The binder in this case covered a mostly helical surface of a putative zinc ribbon domain-containing protein from Pseudomonadota. Alanine, leucine and methionine made much of that surface nonpolar, while the neighbouring loops added aromatic and charged side chains.

Target sequence: MRPIMSTQHCPSCGSCGFPMQATADFAGGNPNAAFCSTCADANGALKPFDEVLALNADYLAREQRIEPAAAQAMARALLLASPVWQKQGLHH

Starting sequence of the 66-residue minibinder: SRRVRALRRFLEELREEVRDNERAKGTAKTLIRVLDATGDVDYVMERMRKFLPDYAEEGEEYLREN

The predicted pose of the binder on its target:
């Protein structure tokens, strides 16, 4: 099934939820990486949350043409939906 | 949930309706992502009232009817 099979070939970043379609999208260009090159360094380690938030907000504002305040709030909501950020001591 | 599915459908139709308005299109697209990630209808409606005010009442009515 084309739509489902296409979706199955695009793993999502475990930090921001963005699909990783091209090799450069994966941290370090590693197709086994759990996180994308925006959220993690070349070794696959997550960057600090505040840095990841700023980078994702900038992407939303730049690429999706969203007002910067909206981009910040929604990037934060997207990141905090991911277990990896919830586990790092972000409060309930 | 029924409310999540209804709001998602509304936002998908809105995204296509406003495709020529880059800011509205981008906001609708991002709200779908937030809704999918959080399941939080009230949060997404709050964001719509602030950033897509021209469409927020339609969204609220759509949720009441569906």
């Amino acid at each position: 099934m084309r739509p489902i099979m296409s979706t199955q070939h695009c793993p999502s970043c475990g930090s921001c939820g963005f699909p990783m379609q091209a090799t450069a999208d994966f941290a370090g260009g590693n197709p086994n990486a759990a996180f994308c090159s925006t959220c993690a360094d070349a070794n696959g380690a997550l960057k600090p949350f505040d840095e990841v938030l700023a980078l994702n907000a900038d992407y939303l504002a730049r690429e999706q043409r969203i007002e910067p305040a909206a981009a910040q709030a929604m990037a934060r909501a997207l990141l905090l939906a991911s277990p990896v950020w919830q586990k790092q001591g972000l409060h309930h | 949930s029924r409310r999540v599915r209804a709001l998602r459908r509304f936002l998908e139709e809105l995204r296509e309706e406003v495709r020529d308005n880059e800011r509205a299109k981008g906001t609708a697209k991002t709200l779908i992502r937030v809704l999918d990630a959080t399941g939080d209808v009230d949060y997404v409606m709050e964001r719509m009232r602030k950033f897509l005010p021209d469409y927020a009442e339609e969204g609220e009515e759509y949720l009441r009817e569906n």

Every structure described here was predicted, and every statement about binding was inferred from those predictions without any measurement. Each trial altered the parent, meaning the best binder so far. The starting design could not be placed on the target with confidence.

## Trial 1: V34F+T38W+F51W

With V34F+T38W+F51W, predicted affinity fell. The substitutions put larger aromatic side chains on the binder's second helix (positions 34 and 38) and third helix (position 51). Neither design had a reliable pose, so contacts could not explain the decline.

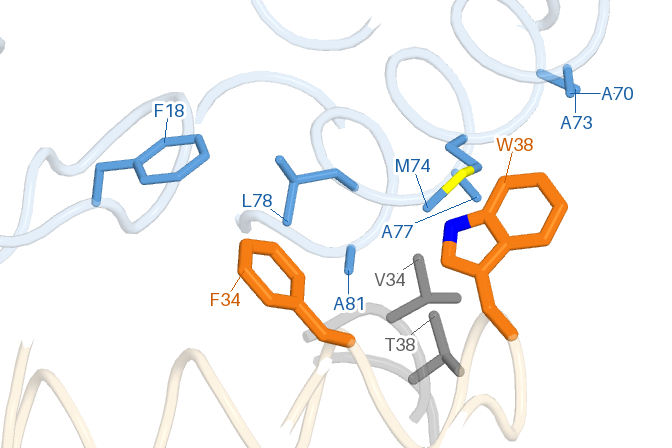
V34F and T38W, with old side chains in gray, new ones in orange and target residues, including F18, M74 and L78, in blue. Dashes in these pictures mark polar contacts in a single prediction; a bond that most other predictions lack is treated as absent in the text.

## Trial 2: F51Y

F51Y made the modelled interaction stronger. The binder now took a definite position, with Y51 resting against target A70. Tyrosine adds only a hydroxyl to phenylalanine, so a more polar side chain may have suited this spot. The variant became the parent.

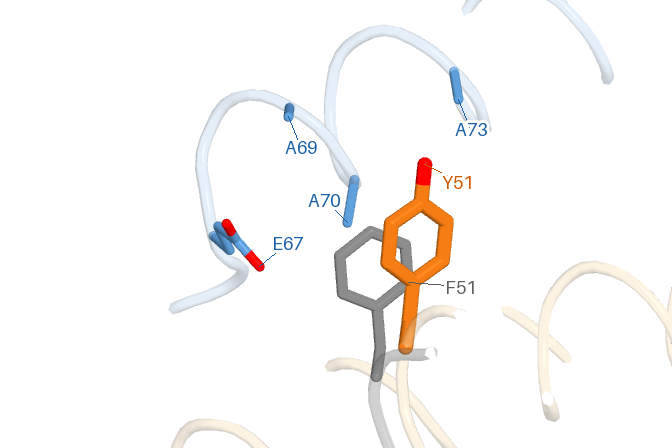
F51Y with target E67, A69, A70 and A73.

## Trial 3: E22P+R23E+Y43V

Computed binding went down sharply with E22P+R23E+Y43V. In the parent's second helix, E22 grazed target Q64 and R65, and R23 lay against target E67; on the third, Y43 met target A77. The variant had no dependable pose. Placing glutamate beside target E67 may have caused repulsion, but the three effects could not be separated.

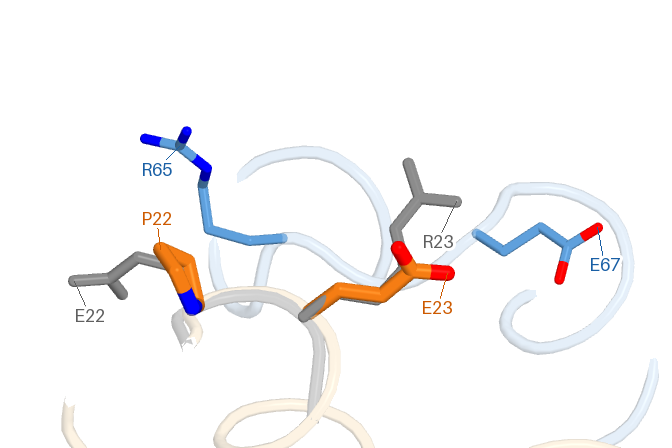
R23E and E22P, laid onto the parent's pose, with target R65 and E67.

## Trial 4: G26L

G26L caused a steep fall in predicted affinity. G26, in the second helix, had lightly touched target Q64 and I66, and with leucine there the binder's placement became uncertain. Glycine probably allowed a close approach that left no room for a large side chain.

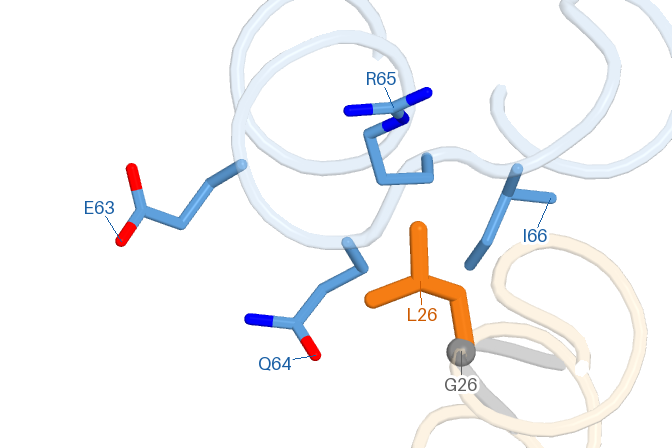
G26L on the parent's pose, with target E63, Q64, R65 and I66.

## Trial 5: L31S

The modelled interaction became much weaker with L31S. The parent's L31, also in the second helix, sat against target M74, whereas the variant had no clear binding position. Small, polar serine presumably could not replace leucine's hydrophobic contact with methionine.

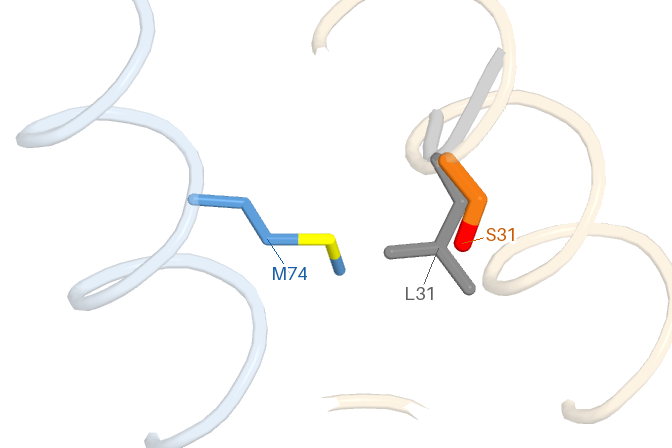
L31S overlaid on the parent's pose, with target M74.

## Trial 6: K29L+V34F+Y51F

K29L+V34F+Y51F sent computed binding far down. Binder K29 had contacted target Q64, V34 had met target M74 and L78, and Y51 had rested on target A70. No reliable pose remained. Removing the hydroxyl gained in trial 2 was a plausible cause, as were a nonpolar leucine beside glutamine and added bulk at position 34.

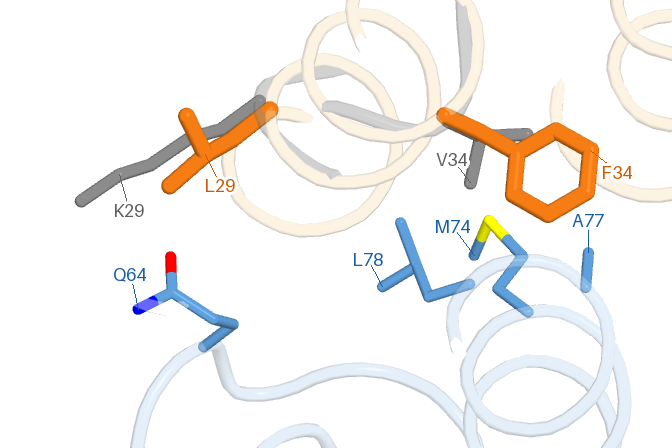
V34F and K29L on the parent's pose, with target Q64, M74, A77 and L78.

## Trial 7: V34F

With V34F alone, predicted affinity fell heavily. Valine had fitted against target M74 and L78, but the phenylalanine variant could not be placed confidently. Both side chains are hydrophobic, which pointed to size or shape as the problem. This substitution could have sufficed for the loss in trial 6.

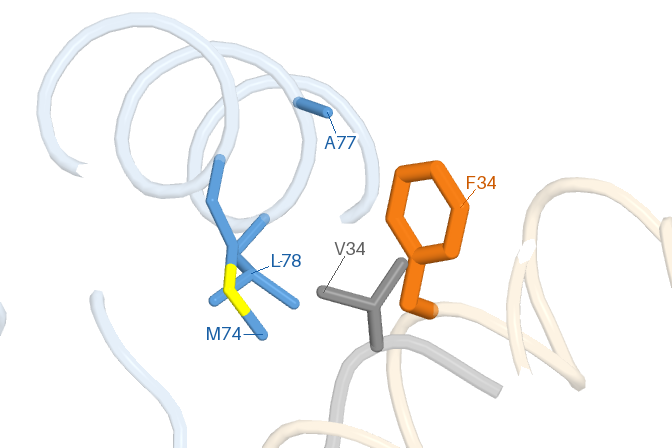
V34F with target M74, A77 and L78.

## Trial 8: G26S+Y43H+Y51V

G26S+Y43H+Y51V left the modelled interaction far weaker. It added a side chain where glycine had approached target Q64 and I66, and replaced the tyrosines that met target A77 and A70. The pose became uncertain, perhaps through crowding, lost packing or both.

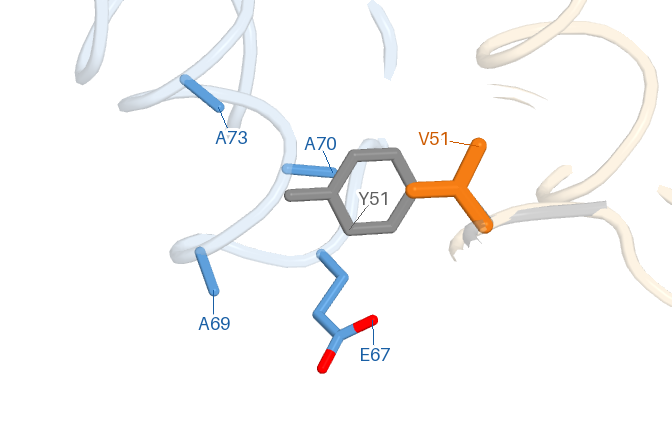
Y51V laid onto the parent's pose, with target E67, A69, A70 and A73.

## Trial 9: L31F

Computed binding went down steeply with L31F. Leucine's contact with target M74 gave way to an unresolved pose, as it had with serine. Hydrophobicity alone was apparently insufficient: position 31 seemed to need leucine's shape, either for the interface or for the binder's own fold.

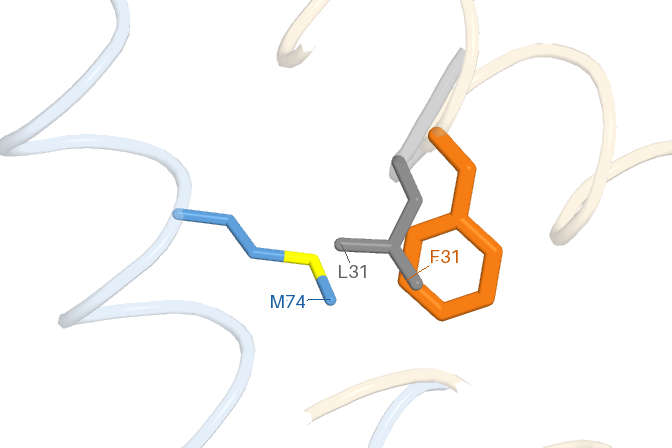
L31F with target M74.

## Trial 10: Y51T

Predicted affinity rose with Y51T. Where tyrosine had pressed against target A70, threonine only brushed A70 and M74, but binder R23 gained contact with target R65, and binder R47 with target M74. The smaller side chain, still bearing a hydroxyl, may have let these other residues settle closer. This variant became the parent.

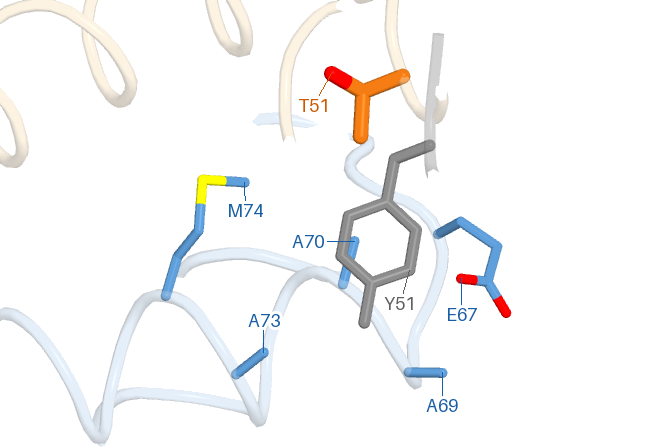
Y51T with target residues including A69, A70 and M74.

## Trial 11: E22D+L31S+R33N

E22D+L31S+R33N made the modelled interaction much weaker. The parent's R33, in the second helix, had hydrogen-bonded to the backbone of target C16 and leaned on target L78. Binder E22 had grazed target Q64 and R65, and L31 had grazed target M74. The variant lacked a trustworthy pose. Asparagine probably could not match arginine's reach, but L31S had already been damaging alone, so the cost of R33N remained unknown.

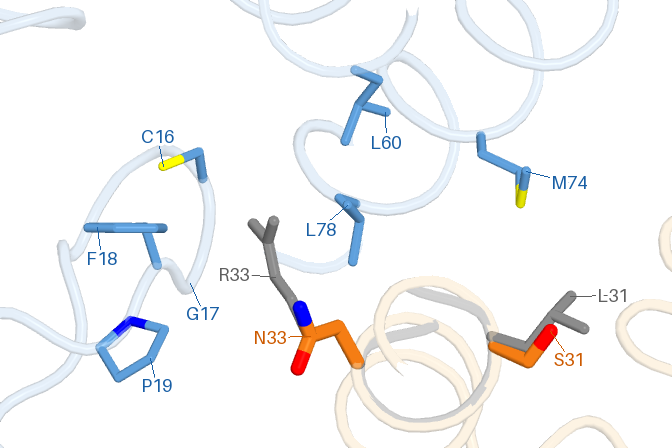
R33N and L31S on the parent's pose, with target residues including C16, F18, M74 and L78.

## Trial 12: R47L

With R47L, computed binding went down markedly. Arginine, on the third helix, had lain against target M74, whereas the shorter leucine only skimmed A73 and M74. Binder Y43 also lost its packing against target A77. New contacts, from binder R23 to target Q64 and binder T51 to target I66, apparently did not compensate in this parent.

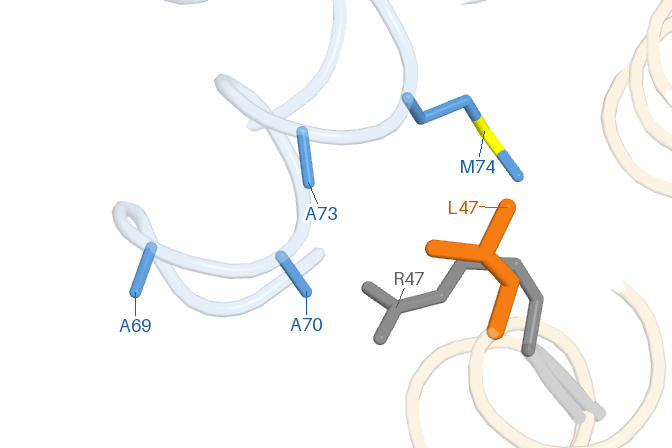
R47L with target A69, A70, A73 and M74.

## Trial 13: M45K+R47L+T51Y

M45K+R47L+T51Y brought a large rise in predicted affinity, and all three third-helix substitutions were carried forward. The restored Y51 packed against target A69 and A70, replacing threonine's glancing contacts. L47 again only skimmed target A73 and M74, and position 45 made no lasting target contact before or after. Binder R23 lost its packing against target R65, and binder Y43 its hydrogen bond to the backbone of target A73.

These contacts did not readily explain so large a gain. R47L alone had been harmful, and tyrosine had earlier fared worse than threonine, so the effects probably depended on context. L47 and Y51, a helical turn apart, may have suited each other, or K45 may have helped the binder's fold; no trial distinguished these possibilities.

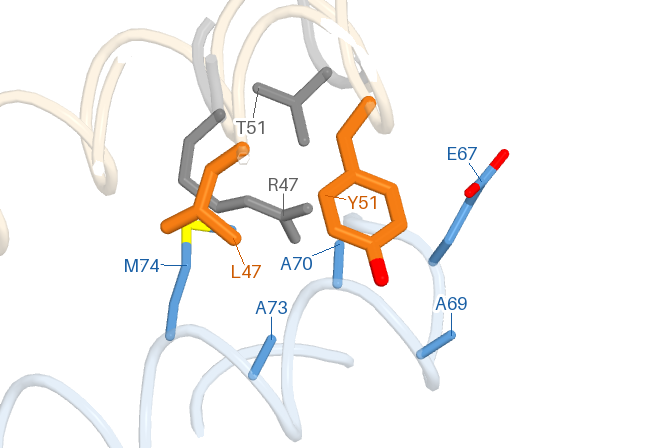
T51Y and R47L with target E67, A69, A70, A73 and M74.

## Trial 14: E22P

E22P left computed binding essentially unchanged, and the parent was kept. Proline met target R65 as glutamate had, although binder Y43 lost its packing against target A77. A negative charge therefore seemed unnecessary here, and proline is often tolerated near the start of a helix.

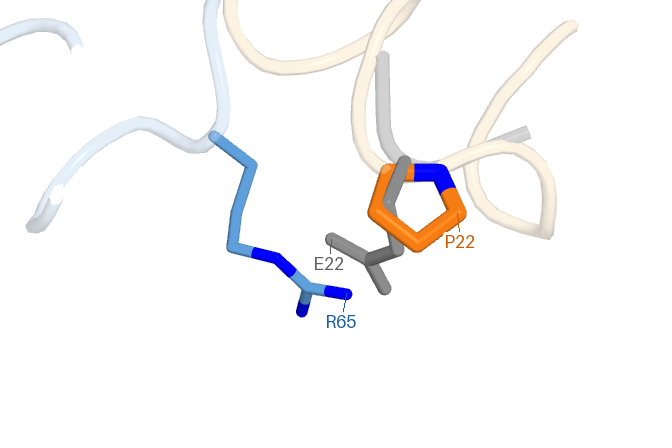
E22P with target R65.

## Trial 15: R3K

Predicted affinity held steady with R3K, which was not adopted. Neither side chain at this first-helix position made sustained contact with the target, and the exchange preserved the positive charge.

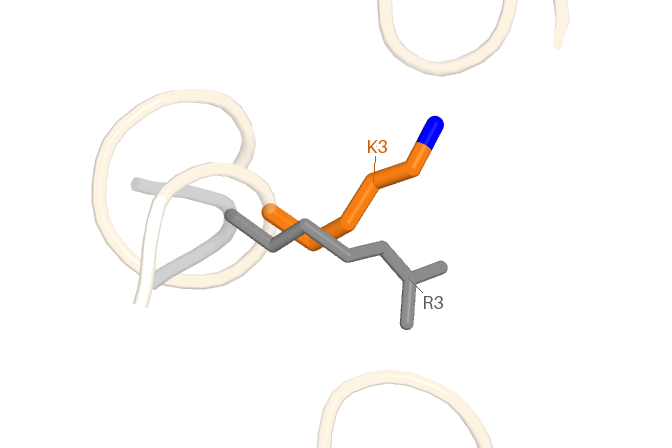
R3K, with no target residue near enough to be drawn.

## Trial 16: Y43V

With Y43V, the modelled interaction stayed about as strong, and the parent remained. Valine barely reached target A77, where tyrosine had packed, but binder Y51 gained contacts with target A73 and M74 that may have offset the loss. Since E22P and Y43V were each tolerated, R23E became the likelier cause of the fall in trial 3, although the parent had since changed.

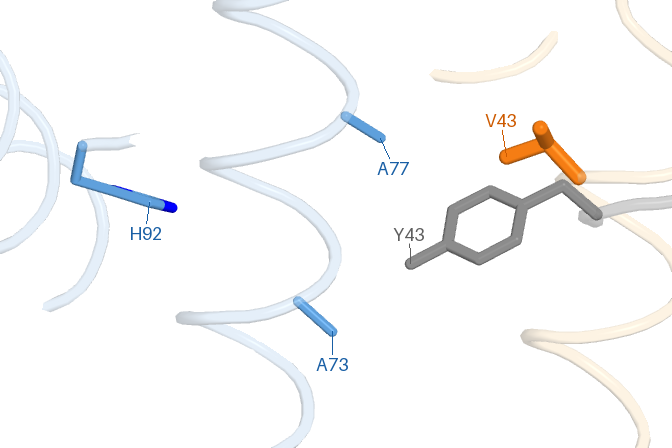
Y43V with target A73, A77 and H92.

## Trial 17: N21P+R23G+Y43E

Predicted affinity fell sharply with N21P+R23G+Y43E. Binder position 21, in a loop, had no persistent target contact in either form. R23 had brushed target R65, I66 and E67, while glycine reached only the first two. E43 gave up tyrosine's contact with target A77, the binder shifted, and its R33 no longer packed against target L78. A charge facing nonpolar alanine or a backbone disturbed by glycine and proline could have been responsible.

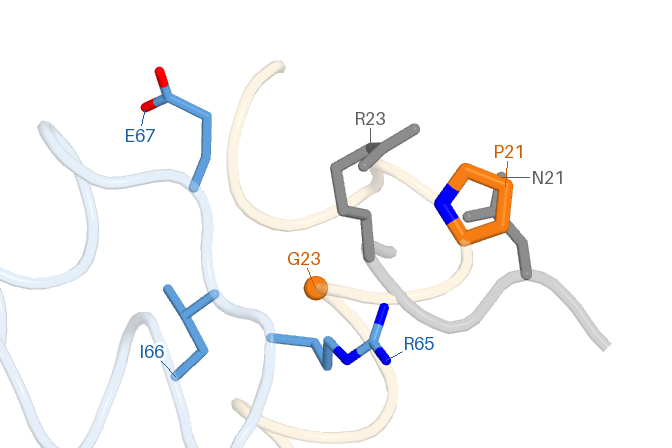
R23G and N21P with target R65, I66 and E67.

## The resulting design

The best design came from trial 13. It differed from the start by M45K+R47L+F51Y, with far higher predicted affinity and a confidently modelled interface.

Final sequence: SRRVRALRRFLEELREEVRDNERAKGTAKTLIRVLDATGDVDYVKELMRKYLPDYAEEGEEYLREN

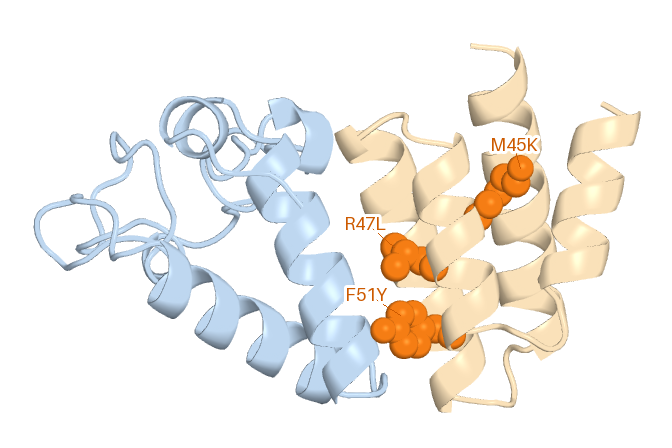
The whole final complex, with the target in pale blue, the binder in pale orange and the side chains changed by M45K+R47L+F51Y as orange spheres.

The predictions favored a binder whose second helix laid modestly sized side chains around target M74. Binder L31 met that methionine, T30 met it along with target L60, and V34 along with target L78. Longer side chains flanked this centre: binder K29 on target Q64, R33 on target F18 and L78, and E22 on target R65. Of these positions, 29, 30 and 33 were never tested alone. On the third helix, Y43 covered target A77 and Y51 covered target A69 and A70.

The favored choices were glycine at binder position 26, leucine at 31, valine at 34 and a hydroxyl-bearing residue at 51, with tyrosine doing best in the company of K45 and L47. Position 22 tolerated proline, and position 43 valine. The predictions argued against bulk at 26, phenylalanine at 31 or 34, serine at 31, and L47 alongside M45 and T51. Less certainly, they also disfavored glutamate at 23 or 43.